# Mutations in a nanobody designed against bacterial thioredoxin

Target, bacterial thioredoxin: MAVQHINDDEYDKLVKEGKPLVVDFWAPWCGPCRMIGPIFEEISNTLGDKVTFAKINVDENQKAASQNGVTSIPSIIFFKDGKRIDTLIGAVPKPMLEQKIKAVFAIQ

Starting nanobody (numbered sequentially, not by an antibody scheme): QVQLVESGGGLVQPRGSLRLSCAASGFTVSKYFMSWYRQAPGKEREMVSTIFGKKGFTNYSDSVKGRFTISRDNAKNTVYLHMNSLKPEDTAVYYCNAGGYSDNPWGQGTQVTVSS

This is the structural model for those sequences.
């Protein structure tokens, strides 16, 4: 499963669909975001059938970041049933991010 | 070395105005989420306003929306908070912060006191 590259309108649609969703808020100028990007993609290849993976560029898309009160990037925000259920701020190693995604969505 | 220096605080009457400044060194403000936070005595620090992205997108807490304006001057590497229609509940120490990078310290802050 590929990470979806979304804009604000697509973000709103995905959240409203209510399925397990994890969104990477990033920007091209953000060094730590470049570290997370490949890790996020790798995890989507193993968990993408159970969780929707998306990334949104905050340099081009103001609304989603503003609505979620984003004050730093990378921010990984978790949604289910149309609601934000968790947030992870900052770059972390792949095992930590994968474990977080599994825990948030109760995936074995 | 990263540093953030807040200034421009003071004593002001209700409905008055102040402009706070956050001078940054050691990094470029346009490459960060630059935020103002405030902390009143006995309360937790809360976000007030943020400016981010190359276009300078802004966000405000509900308590200050319509009264405060955040801006930045990339040439001076400085972020501003223009505060209008000040209320006694705006009394706090105001801090700026650069979000998204782990080594960014908080400054000493600048005191804003709105007389009752």
């Amino acid at each position: 499963m590929a990470v979806q590259h979304i804009n604000d309108d697509e973000y709103d649609k995905l959240v409203k669909e209510g399925k397990p969703l994890v969104v990477d808020f990033w920007a091209p100028w953000c060094g730590p975001c470049r570290m997370i990007g490949p890790i996020f993609e790798e995890i989507s290849n193993t968990l993408g059938d159970k969780v929707t993976f998306a990334k949104i560029n905050v340099d081009e898309n103001q609304k989603a970041a503003s609505q979620n009160g984003v004050t730093s990037i990378p921010s990984i925000i978790f949604f289910k049933d149309g609601k934000r259920i968790d947030t992870l701020i900052g770059a972390v190693p792949k095992p930590m991010l994968e474990q977080k995604i599994k825990a948030v969505f109760a995936i074995q | 070395q990263v540093q953030l220096v807040e200034s421009g605080g003071g004593l002001v009457q209700p409905r008055g105005s102040l402009r706070l400044s956050c001078a940054a060194s050691g990094f470029t403000v346009s490459k960060y989420f630059m935020s103002w936070y405030r902390q009143a005595p006995g309360k937790e620090r809360e976000m007030v306003s943020t400016i981010f992205g190359k276009k300078g997108f802004t966000n405000y807490s509900d308590s200050v929306k319509g009264r405060f304006t955040i801006s930045r001057d990339n040439a001076k590497n400085t972020v501003y908070l223009h505060m209008n229609s000040l209320k006694p509940e705006d009394t706090a120490v105001y801090y700026c912060n650069a979000g998204g990078y782990s080594d960014n310290p908080w400054g000493q802050g600048t005191q804003v006191t709105v007389s009752s």

All structures and effects on binding described here were computed, and none was tested by experiment.

## Phenylalanine in place of Gly53

Phenylalanine in place of Gly53, in the nanobody's CDR2, was predicted to be harmful. The glycine had only grazed target Asp59, and the mutant could not be placed on thioredoxin with confidence. There may have been no room for a ring, and the starting design remained the template.

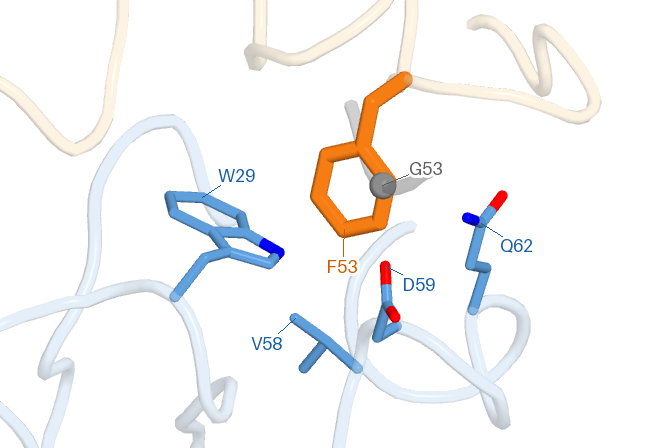
Phenylalanine (new side chain, orange) in place of Gly53 (old residue, gray), with target Trp29, Val58, Asp59 and Gln62 (blue). Dashes in these pictures mark polar contacts in a single prediction; only those that persist from model to model count as bonds in the text.

## Asparagine in place of Ser35

In CDR1, asparagine in place of Ser35 was predicted to be helpful. Serine had scarcely reached target Thr71, whereas asparagine rested against it and formed a hydrogen bond to its backbone. The longer amide side chain probably spanned a gap that the hydroxyl could not. This mutant became the template.

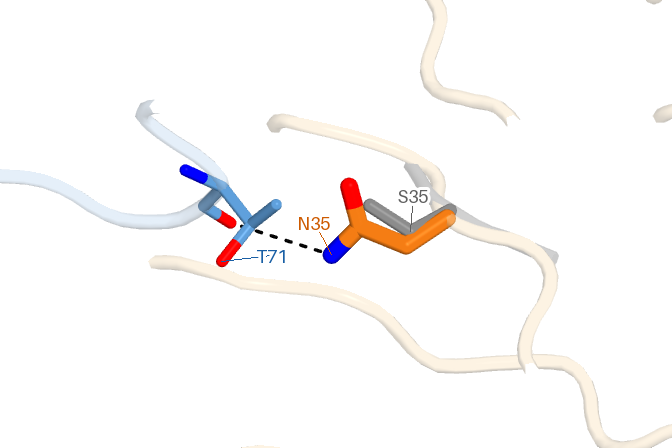
Asparagine in place of Ser35, beside target Thr71.

## Isoleucine in place of Phe52

A harmful effect was predicted for isoleucine in place of Phe52, in CDR2. The phenyl ring had lain against target Val58, Gln62 and Ala65, but isoleucine made no consistent contact. Hydrophobicity alone appeared insufficient without the reach and flat face of the ring.

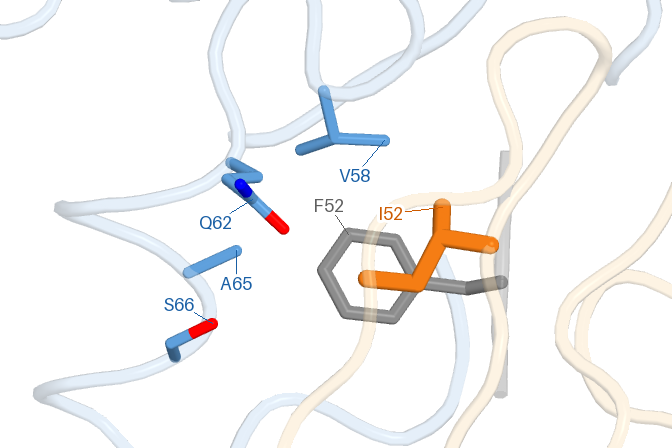
Isoleucine in place of Phe52, with target Val58, Gln62, Ala65 and Ser66.

## Tyrosine in place of Phe57 and tryptophan in place of Tyr101

Tyrosine in place of Phe57 (CDR2), together with tryptophan in place of Tyr101 (CDR3), was predicted to be harmful. Residue 57 still leaned on target Gln62. Tyr101 had lacked a stable contact, and tryptophan only brushed target Pro32, Ser72 and Ile73. Meanwhile, nanobody Lys54 lost its backbone hydrogen bond to target Asp59, a cost that could not be assigned to either mutation alone.

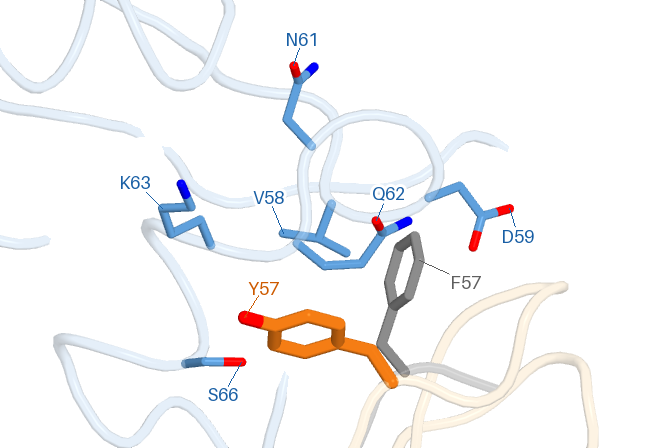
Tyrosine in place of Phe57, near target Asp59, Asn61 and Gln62.

## Tyrosine in place of Phe52

Tyrosine in place of Phe52 was predicted to be harmless but brought no gain, so the template was unchanged. The ring kept its contact with target Val58 while giving up those with Gln62 and Ala65. Comparison with isoleucine suggested that preserving the aromatic ring mattered.

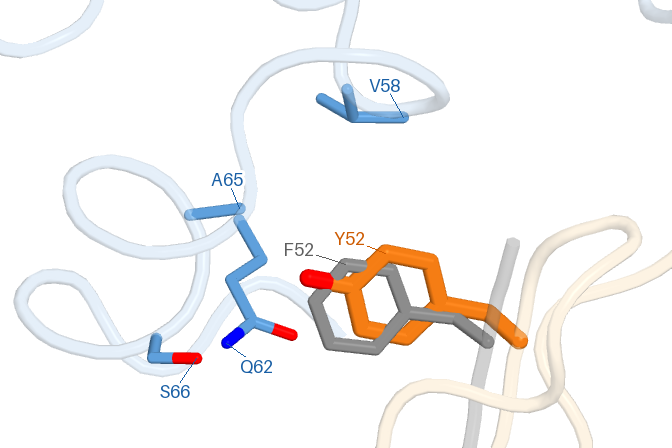
Tyrosine in place of Phe52, with target Val58, Gln62, Ala65 and Ser66.

## Threonine in place of Tyr32

Threonine in place of Tyr32, in CDR1, was predicted to be helpful and was carried forward. Both residues made only marginal contact with target Trp29, so the benefit was probably indirect. Nanobody Lys55 gained a salt bridge to target Glu60, and the backbone hydrogen bond from nanobody Thr58 to target Gln62, seen in the starting design, returned. These gains apparently outweighed the loss of a backbone hydrogen bond from nanobody Gly100 to target Ser72.

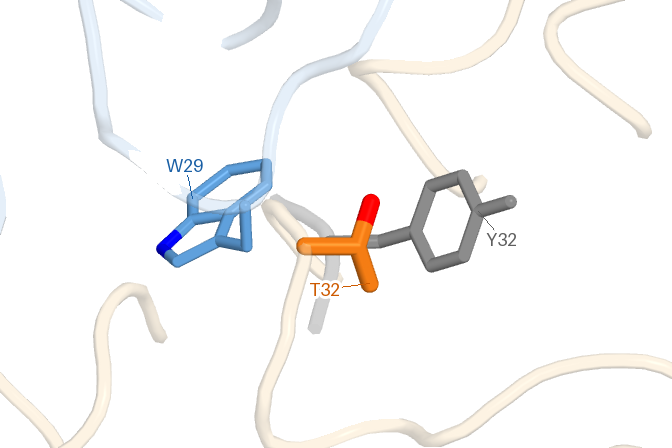
Threonine in place of Tyr32, beside target Trp29.

## Aspartate in place of Gly53

Aspartate in place of Gly53 was predicted to be very harmful. Glycine had lightly touched target Trp29 and Asp59. Aspartate formed a hydrogen bond to target Gln62, and nanobody Asn59 gained one to target Ser66. However, nanobody Lys55 and F57's ring both parted from target Glu60, and nanobody Thr58 lost its bond to Gln62. Added bulk and negative charge beside an acidic target loop may have displaced CDR2.

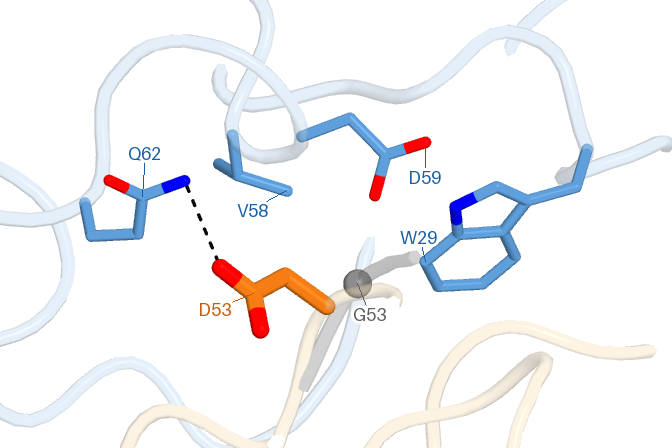
Aspartate in place of Gly53, with target Trp29, Val58, Asp59 and Gln62.

## Serine in place of Asn35 and valine in place of Lys54

The mutant with serine in place of Asn35 and valine in place of Lys54 carried changes predicted to be harmful. In CDR2, valine preserved both the packing and the backbone hydrogen bond with target Asp59. Serine forfeited the bond to target Thr71, making it the likelier cause, although this pair did not separate the two effects.

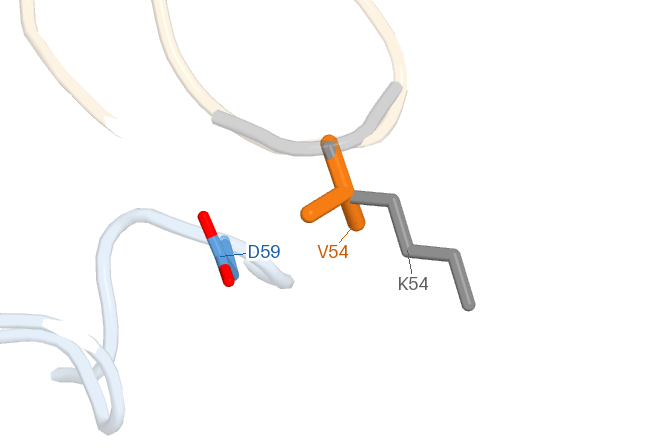
Valine in place of Lys54, beside target Asp59.

## Leucine in place of Lys31

In CDR1, leucine in place of Lys31 was predicted to be harmless, with no advantage over the template, and was not retained. Both side chains lay against target Trp29, presumably because either could offer aliphatic carbons to the indole. Nanobody Phe52 lost its packing against target Val58 without an evident net penalty.

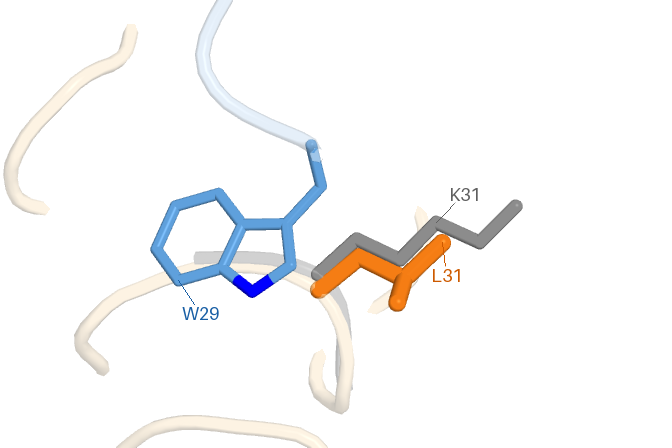
Leucine in place of Lys31, beside target Trp29.

## Proline in place of Lys31 and leucine in place of Gly99

Combining proline in place of Lys31 with leucine in place of Gly99 (CDR3) was predicted to be severely harmful. Proline still contacted target Trp29. Glycine had skimmed target Trp29, Thr71, Ser72 and Ile73, whereas leucine pressed against Ser72. Nanobody Phe52 lost contact with target Ala65, as did nanobody Lys55 and Phe57 with target Glu60. Either proline's rigidity or leucine's bulk could have shifted the nanobody.

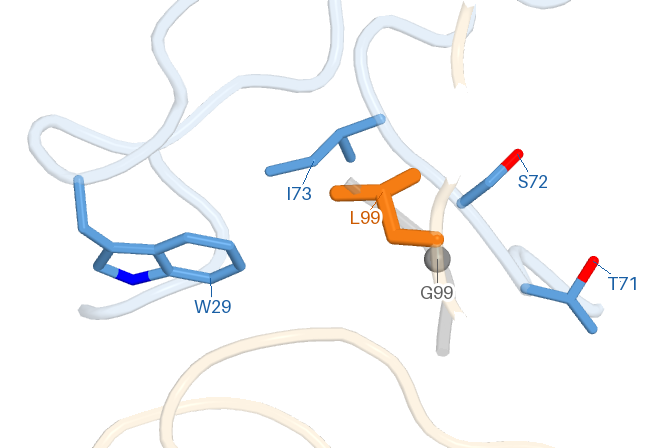
Leucine in place of Gly99, with target Trp29, Thr71, Ser72 and Ile73.

## Isoleucine in place of Lys31 and tryptophan in place of Gly99

Isoleucine in place of Lys31, paired with tryptophan in place of Gly99, was predicted to be very harmful. No reliable binding arrangement emerged, so new contacts could not be assigned. Crowding against target residues 71–73 would explain both mutants with a large residue at nanobody position 99, but each also altered Lys31.

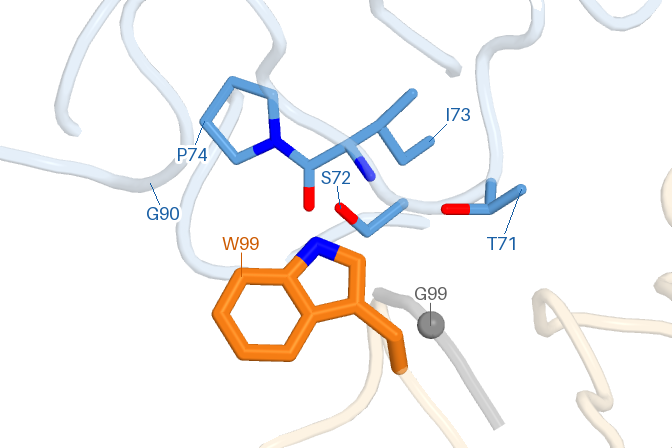
Tryptophan in place of Gly99, near target Thr71, Ser72 and Ile73.

## Serine in place of Asn35

On its own, serine in place of Asn35 was predicted to be harmful. The hydrogen bond to the backbone of target Thr71 disappeared, leaving only a glancing contact. This supported the value of asparagine and showed that the reversion could account for the earlier decline seen alongside Val54.

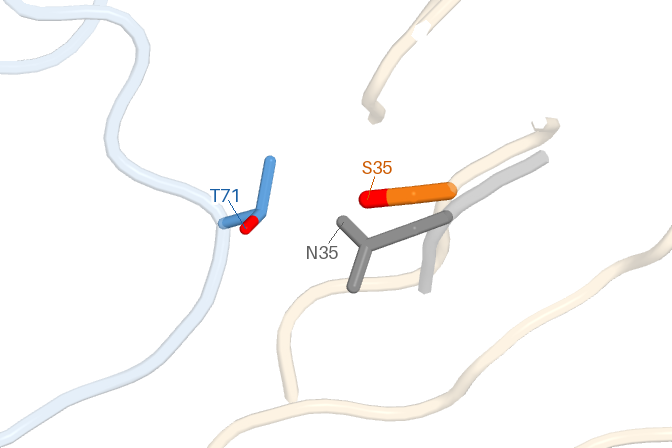
Serine in place of Asn35, beside target Thr71.

## Phenylalanine in place of Gly100

Phenylalanine in place of Gly100, in CDR3, was predicted to be harmless. Glycine had made faint contacts with target Trp29, Pro32, Ser72 and Ile73, and the new ring settled against Trp29. There appeared to be room for it, but the aromatic contact gave no net benefit and the template kept glycine.

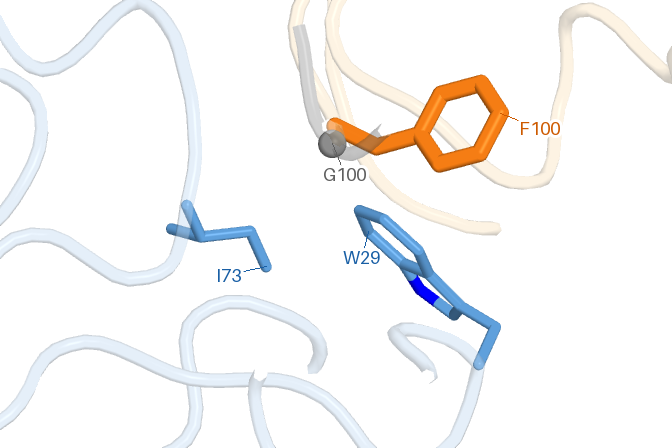
Phenylalanine in place of Gly100, with target Trp29 and Ile73.

## Leucine in place of Phe57

Leucine in place of Phe57 was predicted to be harmful. Phenylalanine had covered both Glu60 and Gln62 of the target, while leucine retained only Gln62. The broader ring was probably better able to lie across the methylene groups of these two polar residues.

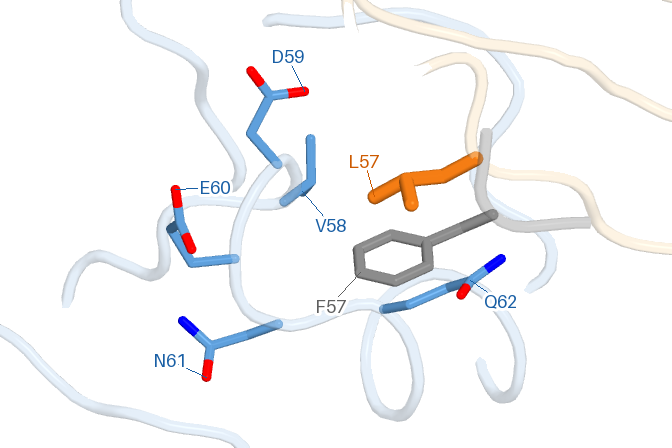
Leucine in place of Phe57, near target Glu60, Asn61 and Gln62.

## Leucine in place of Phe52

A strongly harmful effect was predicted for leucine in place of Phe52. Contact with target Val58 survived, but those with Gln62 and Ala65 did not. The hydrogen bonds from nanobody Thr58 and Asn59 to target Gln62 and Ser66, respectively, also broke. The ring thus seemed to help hold neighboring CDR2 residues against the target helix.

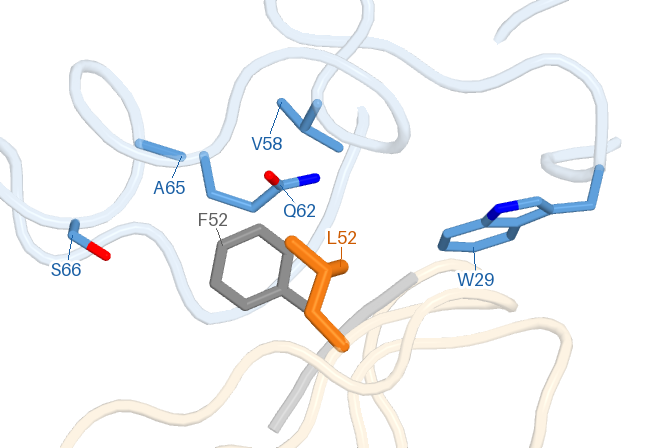
Leucine in place of Phe52, near target Val58, Gln62, Ala65 and Ser66.

## Histidine in place of Phe52 and tyrosine in place of Gly100

Histidine in place of Phe52 and tyrosine in place of Gly100 were jointly predicted to be harmful. Histidine stayed against target Val58 and bonded to its backbone, but no longer covered Gln62 or Ala65. Tyrosine, like glycine, made only light contacts, here with target residues 29–32 and Ile73. Nanobody Lys54 lost its backbone hydrogen bond to target Asp59. The smaller ring at position 52 may have contributed, though neither mutation was examined alone.

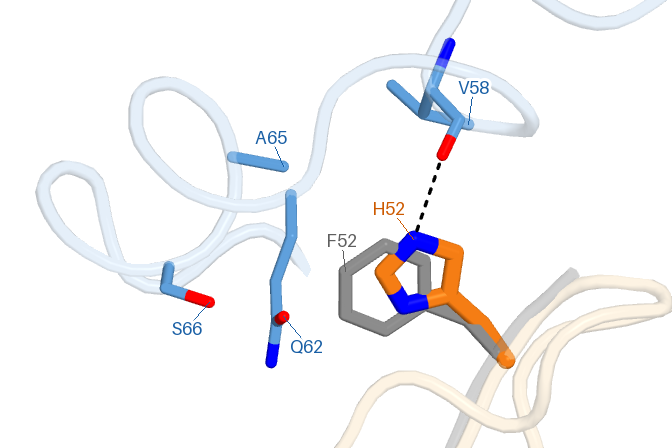
Histidine in place of Phe52, with target Val58, Gln62, Ala65 and Ser66.

## Isoleucine in place of Asn59

In CDR2, isoleucine in place of Asn59 was predicted to be very harmful. It still lay against target Ser66 but lacked the amide that had bonded to that residue's backbone. Nanobody Lys55 and Phe57 also lost their hold on target Glu60, and nanobody Thr58 its bond to target Gln62, suggesting that asparagine had anchored much of the loop.

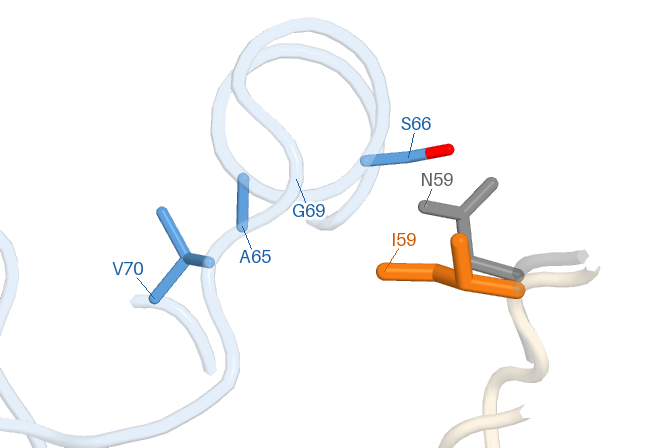
Isoleucine in place of Asn59, with target Ala65, Ser66, Gly69 and Val70.

## Serine in place of Thr32 and tyrosine in place of Phe52

Serine in place of Thr32, together with tyrosine in place of Phe52, was predicted to be helpful, and both were kept. Serine, like threonine, only grazed target Trp29. Tyrosine retained target Val58 and exchanged packing against Gln62 and Ala65 for hydrogen bonds to the Gln62 backbone and to Ser66. In CDR3, Asn104 and the Gly100 backbone each gained a hydrogen bond to target Ser72. Because Tyr52 had been neutral in an earlier template and Ser32 was never introduced alone, the benefit could be credited only to the pair.

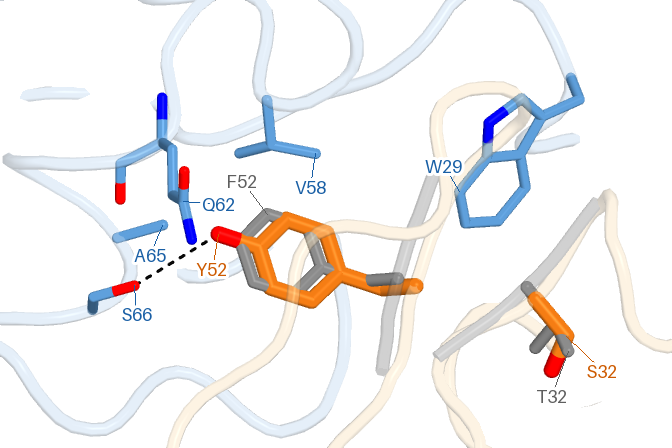
Tyrosine in place of Phe52 and serine in place of Thr32, near target Trp29, Val58, Gln62 and Ser66.

## The resulting design and the preferences of the target

The best design carried serine in place of Tyr32, asparagine in place of Ser35 and tyrosine in place of Phe52, and was predicted to be a large improvement on the starting nanobody.

Its sequence was: QVQLVESGGGLVQPRGSLRLSCAASGFTVSKSFMNWYRQAPGKEREMVSTIYGKKGFTNYSDSVKGRFTISRDNAKNTVYLHMNSLKPEDTAVYYCNAGGYSDNPWGQGTQVTVSS

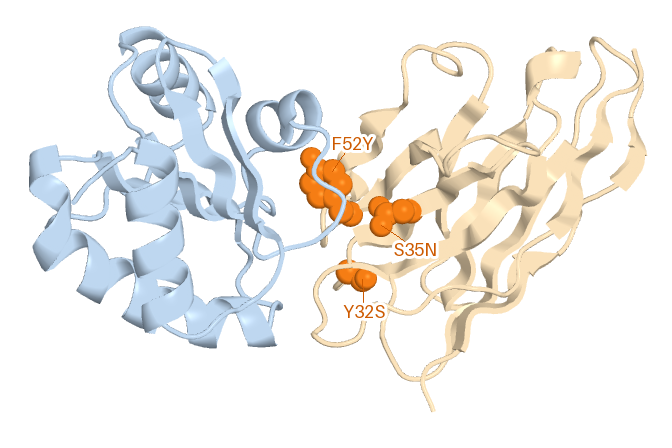
The whole complex, with thioredoxin in pale blue, the nanobody in pale orange and side chains that differ from the start as orange spheres.

The predictions favored a nanobody that engaged two neighboring target surfaces. On the first, nanobody Phe33 lay against target Trp29, Val58 and loop residues 70–73, while nanobody Asn35 and framework Tyr37 formed hydrogen bonds to target Thr71, and CDR3 to target Ser72. Asparagine was preferred to serine at position 35; Phe33 and Tyr37 were never varied.

The second surface, target residues 58–66, was met by CDR2. Here the predictions favored a six-membered aromatic ring at position 52, phenylalanine at 57 and the amide of asparagine at 59. These were supported by the Lys55 salt bridge to target Glu60 and by backbone hydrogen bonds from nanobody residues 54 and 58. Elsewhere in the nanobody, a small hydroxyl-bearing residue suited position 32, and leucine at 31 or phenylalanine at 100 was tolerated without gain.

The models argued against aliphatic replacements at nanobody positions 52, 57 and 59, against bulky or acidic replacements for Gly53 and, less certainly, against large residues at 99. A new local contact often failed to compensate when the existing CDR2 interactions were disturbed.